# Fitting a nanobody to a helix-turn-helix regulator, mutation by mutation

The target is a helix-turn-helix transcriptional regulator from Bacteroidota, a small helical protein of a family that typically binds DNA. The sequence used here may be only one domain of it.

Target sequence: MEKEVLLKNLGERIRKIREQKGITQKQLAHTIGKDQQSVQRLETGRVNPSVYYLYEIAKGLEIEVEFLLAMS

The binder is a nanobody, a single antibody domain that usually grips its target through three loops, CDR1, CDR2 and CDR3. Residues are numbered sequentially along each chain as shown.

Starting nanobody: EVQLVESGGGLVQPGGSLRLSCAASGRTDGLSAMGWYRQAPGKGRELVAGILSSGDLKGYADSVKGRFTISRDNAKNTLYLQMNSLRPEDTAVYYCAFNVRLRGGPIGALTRYWGQGTLVTVSS

Predicted complex (target, then binder):
């Protein structure tokens, strides 16, 4: 799988989970000490996140990181 | 506190099907997500399938996609795993888990509750 495709798929999954929980990009970013633009770049596949950044996102979404990575 | 009881495990031939159930009791306010995990002998516990408490967004391990389906019945407070086309490598103890937000805890703080496990053996 190409890196760009993987990052877009990951970003889309993060967006879907966030939207299902009814929180905005700004709210998620604030929870984890980031700005909205950082979350936006992640959700649009423009960032290759660190492992730690993914753990921060999972914590902010109140899910385990393994669920974040378990794409359907 | 939440108590979880799995059932539905057993011995089945390859290609067979089983349906696991996880009955939950106790306080589930703050429930964030639910899932099925499995642990084969000599291996670590791995996520098999998960579902959000809000909406119906699901996720599966690659090894079970297309064969397993996670679902829930909110009226019965029960989580299910339908396992079809079972293979010997699916042999494991299966656990359900509920992730519950701690009221009054730090933002993002979760308590994970586990069931006792139910054994699934796939063998000819």
């Amino acid at each position: 799988m190409e890196k760009e495709v993987l990052l877009k798929n990951l970003g889309e999954r993060i967006r879907k989970i966030r939207e299902q929980k009814g929180i905005t990009q700004k709210q998620l970013a604030h929870t984890i000490g980031k700005d909205q633009q950082s979350v936006q770049r992640l959700e649009t596949g423009r960032v290759n996140p660190s492992v730690y950044y993914l753990y921060e996102i999972a914590k902010g979404l109140e899910i385990e990181v393994e669920f974040l990575l378990a794409m359907s | 506190e939440v108590q979880l009881v799995e059932s539905g495990g057993g011995l089945v031939q390859p290609g067979g099907s089983l349906r696991l159930s996880c009955a939950a009791s106790g306080r589930t306010d703050g429930l964030s997500a639910m899932g099925w995990y499995r642990q084969a002998p000599g291996k670590g516990r791995e996520l098999v399938a998960g579902i959000l408490s809000s909406g119906d967004l699901k996720g599966y391990a690659d090894s079970v996609k297309g064969r397993f389906t996670i679902s829930r019945d909110n009226a019965k407070n029960t989580l299910y795993l339908q396992m079809n086309s079972l293979r010997p490598e699916d042999t494991a103890v299966y656990y359900c888990a509920f992730n519950v937000r701690l009221r009054g805890g730090p933002i993002g703080a979760l308590t994970r509750y586990w069931g006792q496990g139910t054994l699934v053996t796939v063998s000819s």

Every structure and binding outcome below is a computer prediction; nothing has been measured in the lab.

In the starting model, CDR2 lies along a helical face of the target. The binder's L52 and L57 pack on the target's I17 and Q20, and L52 also reaches the target's F67. CDR3 faces an acidic stretch, where the binder's R101 forms a salt bridge with the target's E62, and R112 pairs with the target's E64 and E66. Between them, S32 in CDR1 hydrogen-bonds to the target's K21 and to the backbone of its E62. Framework residue Y37 adds a hydrogen bond to the target's E66.

Each candidate below is compared with the baseline, meaning the best design so far.

## N99F + G108Q + L110A

This candidate changes three CDR3 residues: N99->F, G108->Q and L110->A. Predicted affinity drops sharply, and the baseline stays. Before the change, N99 only grazes the target's E64, G108 lightly meets K59 and E62, and L110 packs on E62 and I63. The model finds no reliable placement for the candidate, so there are no new contacts to compare. Trimming L110 to alanine removes nonpolar bulk beside I63, which may contribute, but the three mutations cannot be separated.

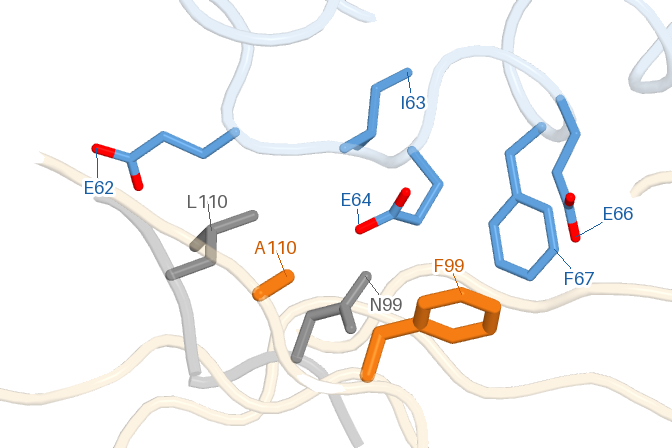
N99F and L110A near the target's E62, I63, E64, E66 and F67, with the old side chains in gray, the new ones in orange and the target's residues in blue. These views use one predicted model apiece and draw its polar contacts as dashes; only those that persist from model to model count as bonds in the text.

## N99T

Here N99->T is made alone in CDR3. Predicted affinity increases, and T99 joins the baseline. The asparagine made only slight contact with the target's E64, whereas the threonine packs against it. A likely reason is that threonine is small and still polar, so it can sit close to a charged residue without burying that charge under a large greasy group.

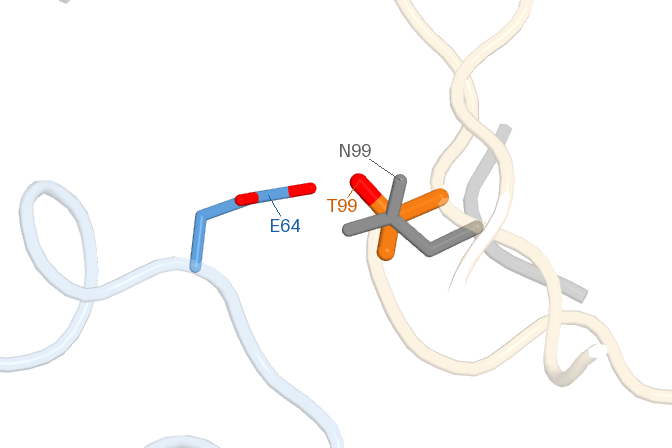
N99T beside the target's E64.

## I51L

The next candidate carries I51->L in CDR2. Predicted affinity decreases, so I51 stays. Both side chains touch the target's F67 only lightly, and they are similar in size and equally nonpolar. The contacts don't explain the loss.

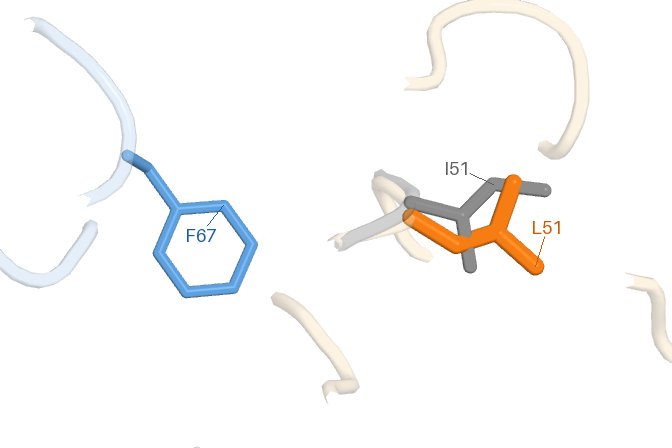
I51L near the target's F67.

## S32N + A33P + L52K

Two CDR1 mutations, S32->N and A33->P, are combined with L52->K in CDR2. Predicted affinity falls steeply, and the baseline is kept. In the baseline, S32 hydrogen-bonds to the target's K21 and to the backbone of E62, A33 lightly touches I63, and L52 packs on I17, Q20 and F67. The candidate's position on the target can't be predicted with confidence. L52K probably hurts, since it places a positive charge where a nonpolar side chain had met I17 and F67, but the shares of the three mutations are unknown.

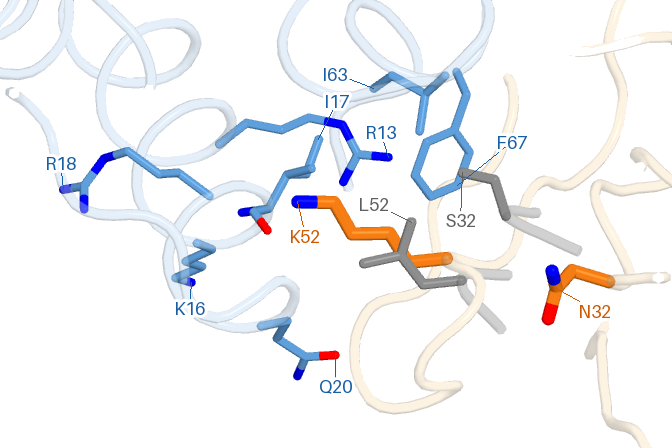
S32N and L52K, laid onto the earlier design's pose, near the target's R13, K16, I17, R18, Q20, I63 and F67.

## S54V + L57V + K58T

This candidate rewrites part of CDR2 with S54->V, L57->V and K58->T. Predicted affinity increases, and all three mutations enter the baseline. There is a cost: S54's hydrogen bond to the backbone of the target's Q20 disappears, leaving V54 in slight contact with Q20. V57 keeps the packing on K16, I17 and Q20, along with its own backbone's hydrogen bond to Q20. Position 58 still bonds to R13 through its backbone, and the unchanged D56 gains a hydrogen bond to Q20. Removing K58's positive charge near the positive R13 may help, though the gain belongs to the trio.

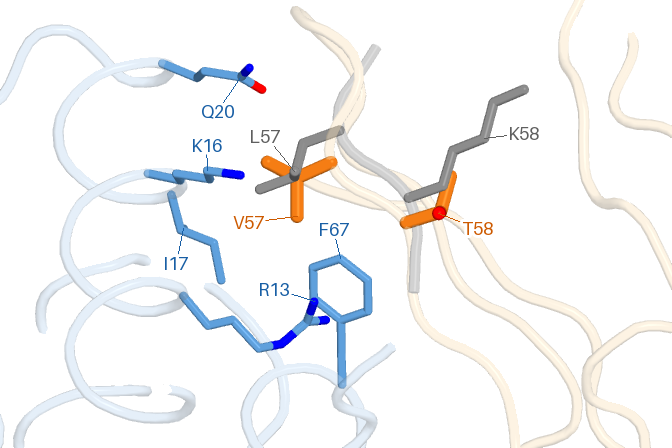
L57V and K58T near the target's R13, K16, I17, Q20 and F67.

## R101K

In CDR3, R101->K swaps one positively charged residue for another. Predicted affinity is essentially unchanged, so the baseline keeps its arginine. Both side chains pack on the target's E62 and form a salt bridge with it. Positive charge seems to be what matters most here.

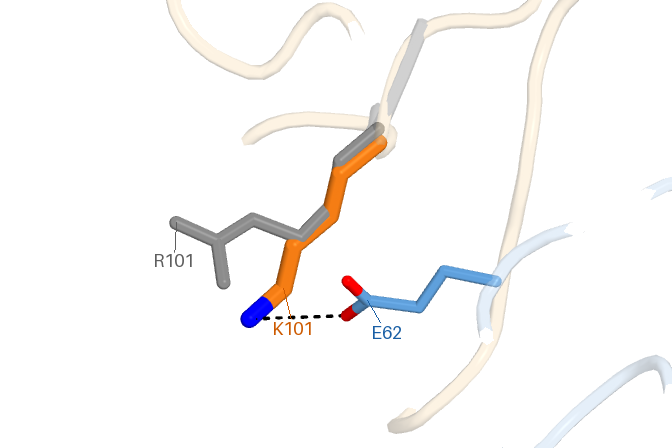
R101K facing the target's E62.

## G55L

G55->L puts a large side chain on a CDR2 glycine. Predicted affinity collapses, and G55 remains. The glycine just touches the target's Q20; with leucine, the model no longer settles on a dependable pose. The likeliest problem is size, as a bulky nonpolar group is forced in where there had been no side chain at all, next to a polar residue.

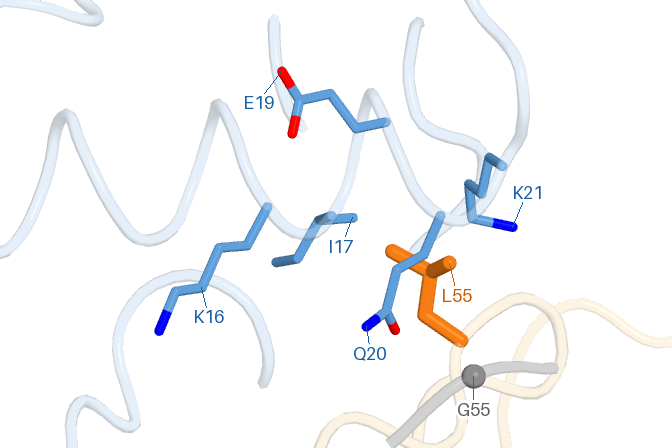
G55L, laid onto the earlier design's pose, near the target's K16, I17, E19, Q20 and K21.

## A33V

A33->V enlarges a small nonpolar residue in CDR1. Predicted affinity increases, and V33 becomes part of the baseline. Alanine made only slight contact with the target's I63, while valine packs on both I63 and F67. This fits simple chemistry: a little more nonpolar surface meets two nonpolar neighbors.

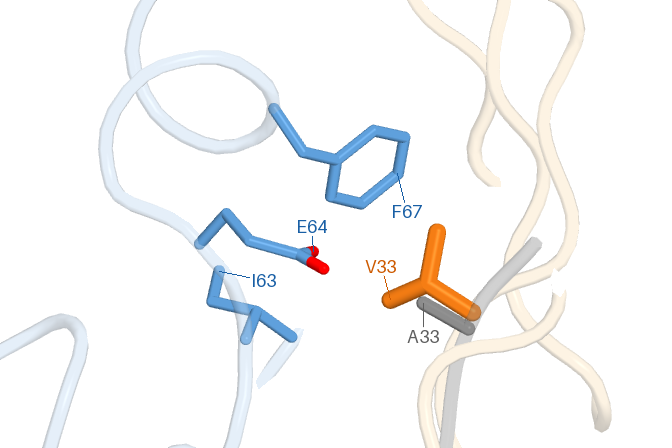
A33V near the target's I63, E64 and F67.

## G50H + G59L + I107V

Two CDR2 glycines are replaced, G50->H and G59->L, together with I107->V in CDR3. Predicted affinity drops heavily, and none of the three is kept. Yet contacts are gained: H50 packs on the target's F67, L59 packs on F67 and A70, and V57 now reaches F67 too. V107 keeps the light contact with T31 and K59 that I107 had. Elsewhere, L47 loses its packing on E66 and R112 its packing on E64. The added bulk at the glycines may push other parts of the binder out of place, but this candidate can't show which mutation is responsible.

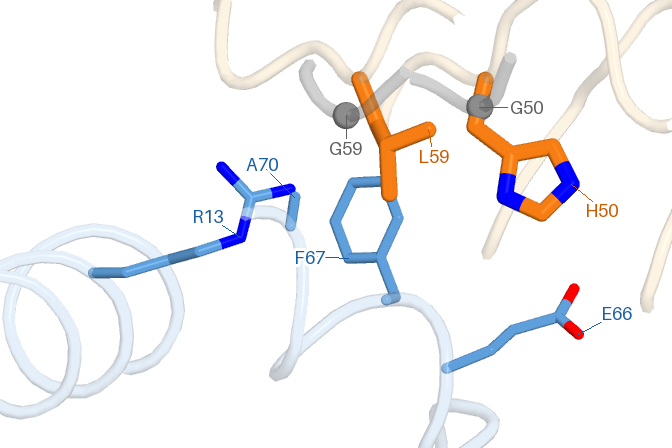
G50H and G59L near the target's R13, E66, F67 and A70.

## V57L + T58K + R103P

V57->L and T58->K restore the starting residues at two CDR2 positions, while R103->P alters CDR3. Predicted affinity decreases, and the baseline stands. L57 packs on the target's K16 and I17 just as V57 did, and the backbone hydrogen bonds from positions 57 and 58 to Q20 and R13 survive. Residue 103 has no steady contact with the target before or after. The contacts therefore don't account for the drop, although it agrees with the earlier gain from V57 and T58.

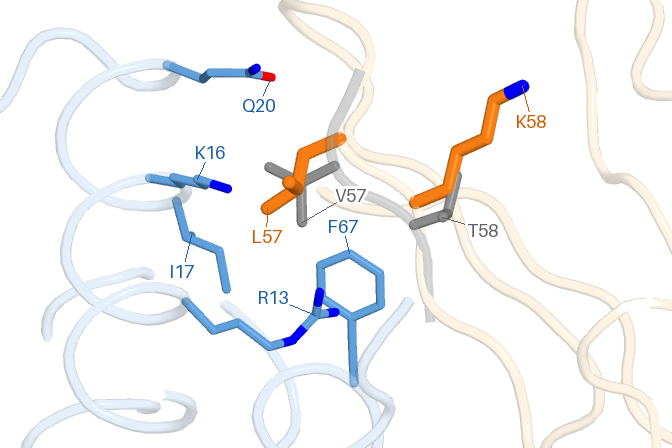
V57L and T58K near the target's R13, K16, I17, Q20 and F67.

## S32D

S32->D gives CDR1 a negative charge. Predicted affinity falls sharply, so the serine stays. D32 forms a salt bridge with the target's K21, but S32's hydrogen bonds to K21 and to the backbone of E62 are gone. Y37 also loses its hydrogen bond to E66, and R112 its salt bridge with E66. Repulsion between D32 and the acidic residues nearby, E62 above all, probably outweighs the new attraction to K21.

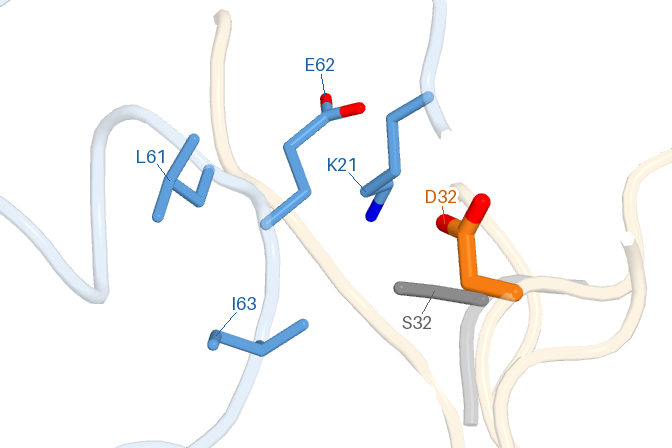
S32D near the target's K21, L61, E62 and I63.

## V54H + D56A + T99R

V54->H and D56->A in CDR2 are tested with T99->R in CDR3. Predicted affinity is far lower, and the baseline is unchanged. H54 touches the target's Q20 as lightly as V54 did. A56 keeps the backbone hydrogen bond to Q20 but loses the one made by aspartate's side chain. R99 gains a salt bridge with E64 in place of T99's hydrogen bond, while R112 loses its packing on E64 and its salt bridge with E66. Two arginines crowding the same acidic patch may repel each other, though the blame can't be divided among the mutations.

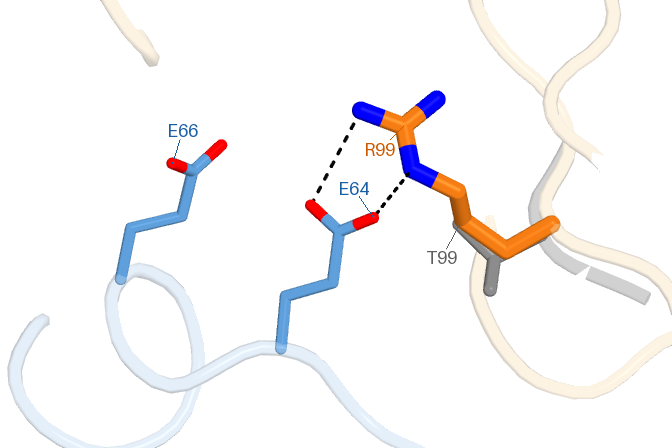
T99R near the target's E64 and E66.

## G55L, with V33 in place

G55->L returns, now on a baseline that includes V33. Predicted affinity again falls steeply, and the glycine is retained. As before, G55's slight contact with the target's Q20 gives way to a candidate with no trustworthy placement. The extra packing from V33 doesn't rescue it, which supports the idea that leucine is too bulky here.

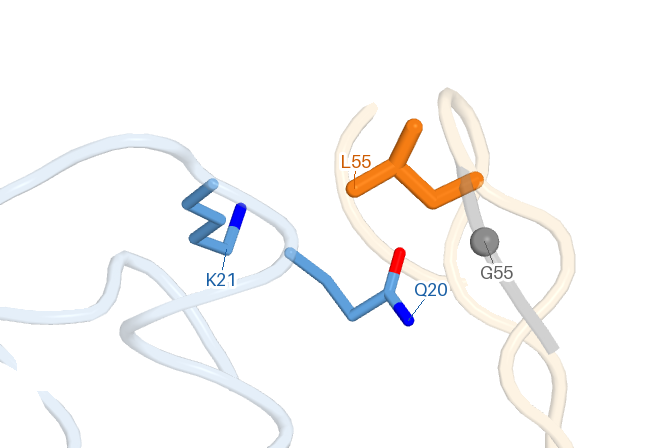
G55L near the target's Q20 and K21, with V33 in the baseline.

## G59V

G59->V tests one of the earlier CDR2 glycine positions alone, with a smaller side chain than leucine. Predicted affinity drops sharply, and G59 stays. V59 packs on the target's F67 and A70, which the glycine had only grazed, and V57 gains packing on F67. In exchange, L47 loses its packing on E66. Even modest bulk at this position seems to disturb the fit by more than its new contacts return.

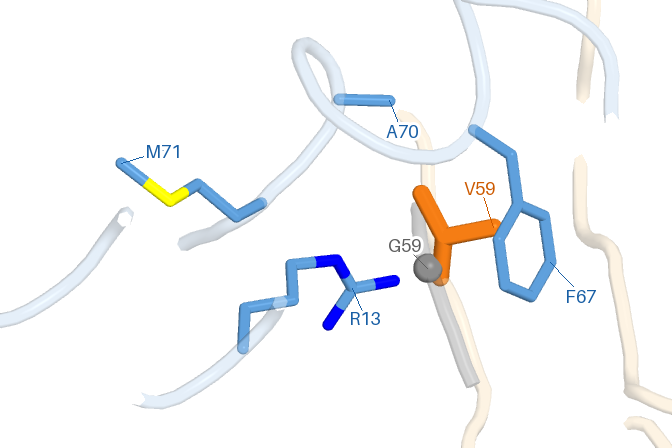
G59V near the target's R13, F67, A70 and M71.

## S32T

S32->T keeps the hydroxyl group in CDR1 and adds a little size. Predicted affinity is about the same, and the baseline keeps its serine. T32 retains the hydrogen bonds to the target's K21 and to the backbone of E62, and it also packs on E62. Keeping an uncharged hydroxyl appears to preserve what this position does.

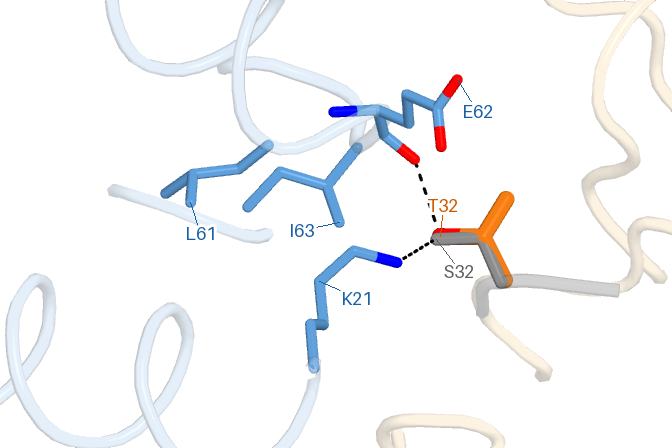
S32T near the target's K21, L61, E62 and I63.

## T58N

T58->N exchanges one uncharged polar residue for another in CDR2. Predicted affinity decreases, so threonine stays. The hydrogen bond to the target's R13 comes from the binder's backbone and is still there. What changes is next door, where V57 no longer packs on I17. That lost nonpolar contact may explain the decline.

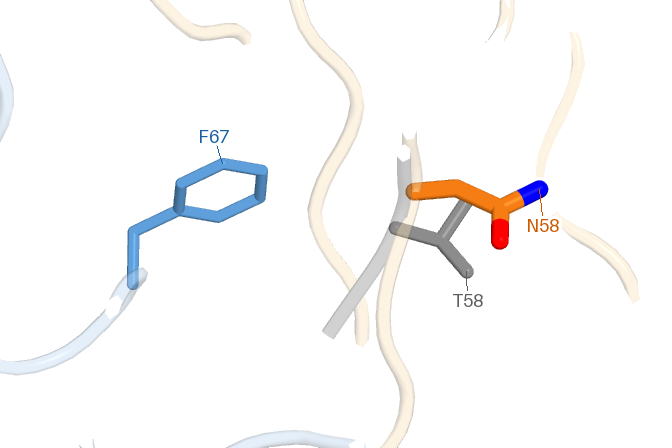
T58N near the target's F67.

## D56A + L110W + R112K

D56->A in CDR2 joins L110->W and R112->K in CDR3. Predicted affinity falls by a wide margin, and the baseline holds. A56 again keeps only the backbone hydrogen bond to the target's Q20. W110 packs on E64 instead of on E62 and I63. K112 keeps a salt bridge with E64 but loses the one with E66, as well as its packing on E64. Y37's hydrogen bond moves from E66 to E64, and K65 no longer packs on S72. Moving a nonpolar side chain from I63 to a charged glutamate is a plausible part of the loss, but no single mutation can be blamed.

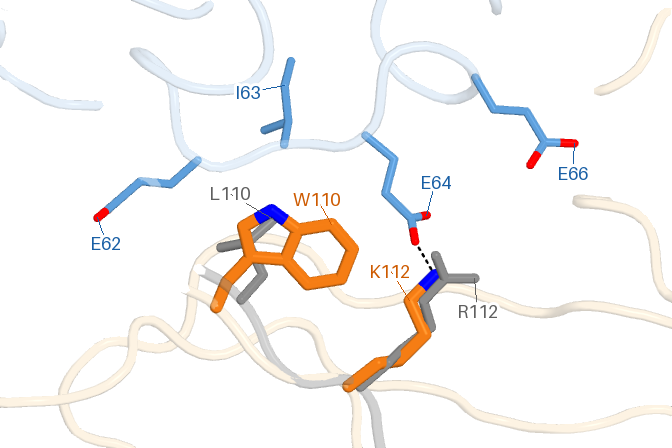
L110W and R112K near the target's E62, I63, E64 and E66.

## The best design

The best design is the baseline left standing after T58N and the D56A combination. It differs from the starting nanobody by A33V, S54V, L57V, K58T and N99T, and its predicted affinity is far higher.

Final nanobody: EVQLVESGGGLVQPGGSLRLSCAASGRTDGLSVMGWYRQAPGKGRELVAGILSVGDVTGYADSVKGRFTISRDNAKNTLYLQMNSLRPEDTAVYYCAFTVRLRGGPIGALTRYWGQGTLVTVSS

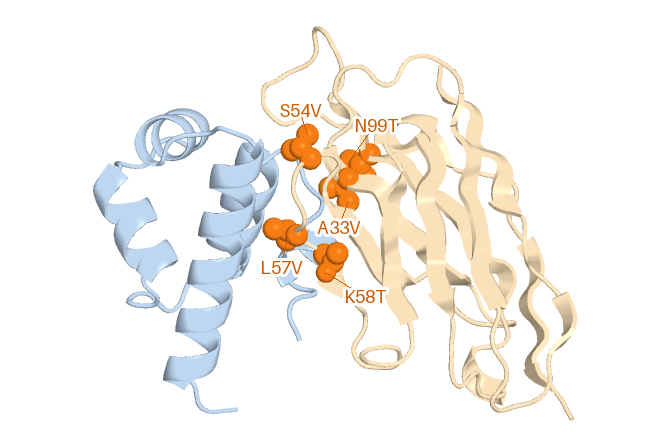
The whole final complex, with the target in pale blue, the binder in pale orange and the side chains that differ from the start as orange spheres.

## What this target wants from a binder

The predictions favor positive charge opposite the target's acidic stretch. At binder position 101, arginine and lysine do about equally well against E62. R112 pairs with E64 and E66; lysine there appeared only in a poor combination, so arginine is the safer choice. Position 99 favors a small polar threonine beside E64, while phenylalanine and arginine were tried only in combinations that failed.

Position 32 favors an uncharged hydroxyl, from serine or threonine, and aspartate is best avoided. Nearby, the target's I63 and F67 favor nonpolar partners: valine at 33, and leucine at 110 and 52. The changes tested at 110 and 52 always came with others, so those two preferences are less certain.

In CDR2, the predictions favor valine at 57 and threonine at 58, though the evidence for valine comes only from combinations. The backbone hydrogen bonds to Q20 and R13 persist whichever side chains were tried there, so they can't explain the preference. D56 adds a side-chain bond to Q20 and looks worth keeping, but its loss was never tested alone. Isoleucine is favored over leucine at 51, for reasons the contacts don't show.

Finally, glycine is strongly favored at 55 and 59. The lesson from G59V is that extra packing doesn't guarantee a better predicted binder: a new contact helps only if the rest of the interface can stay where it is.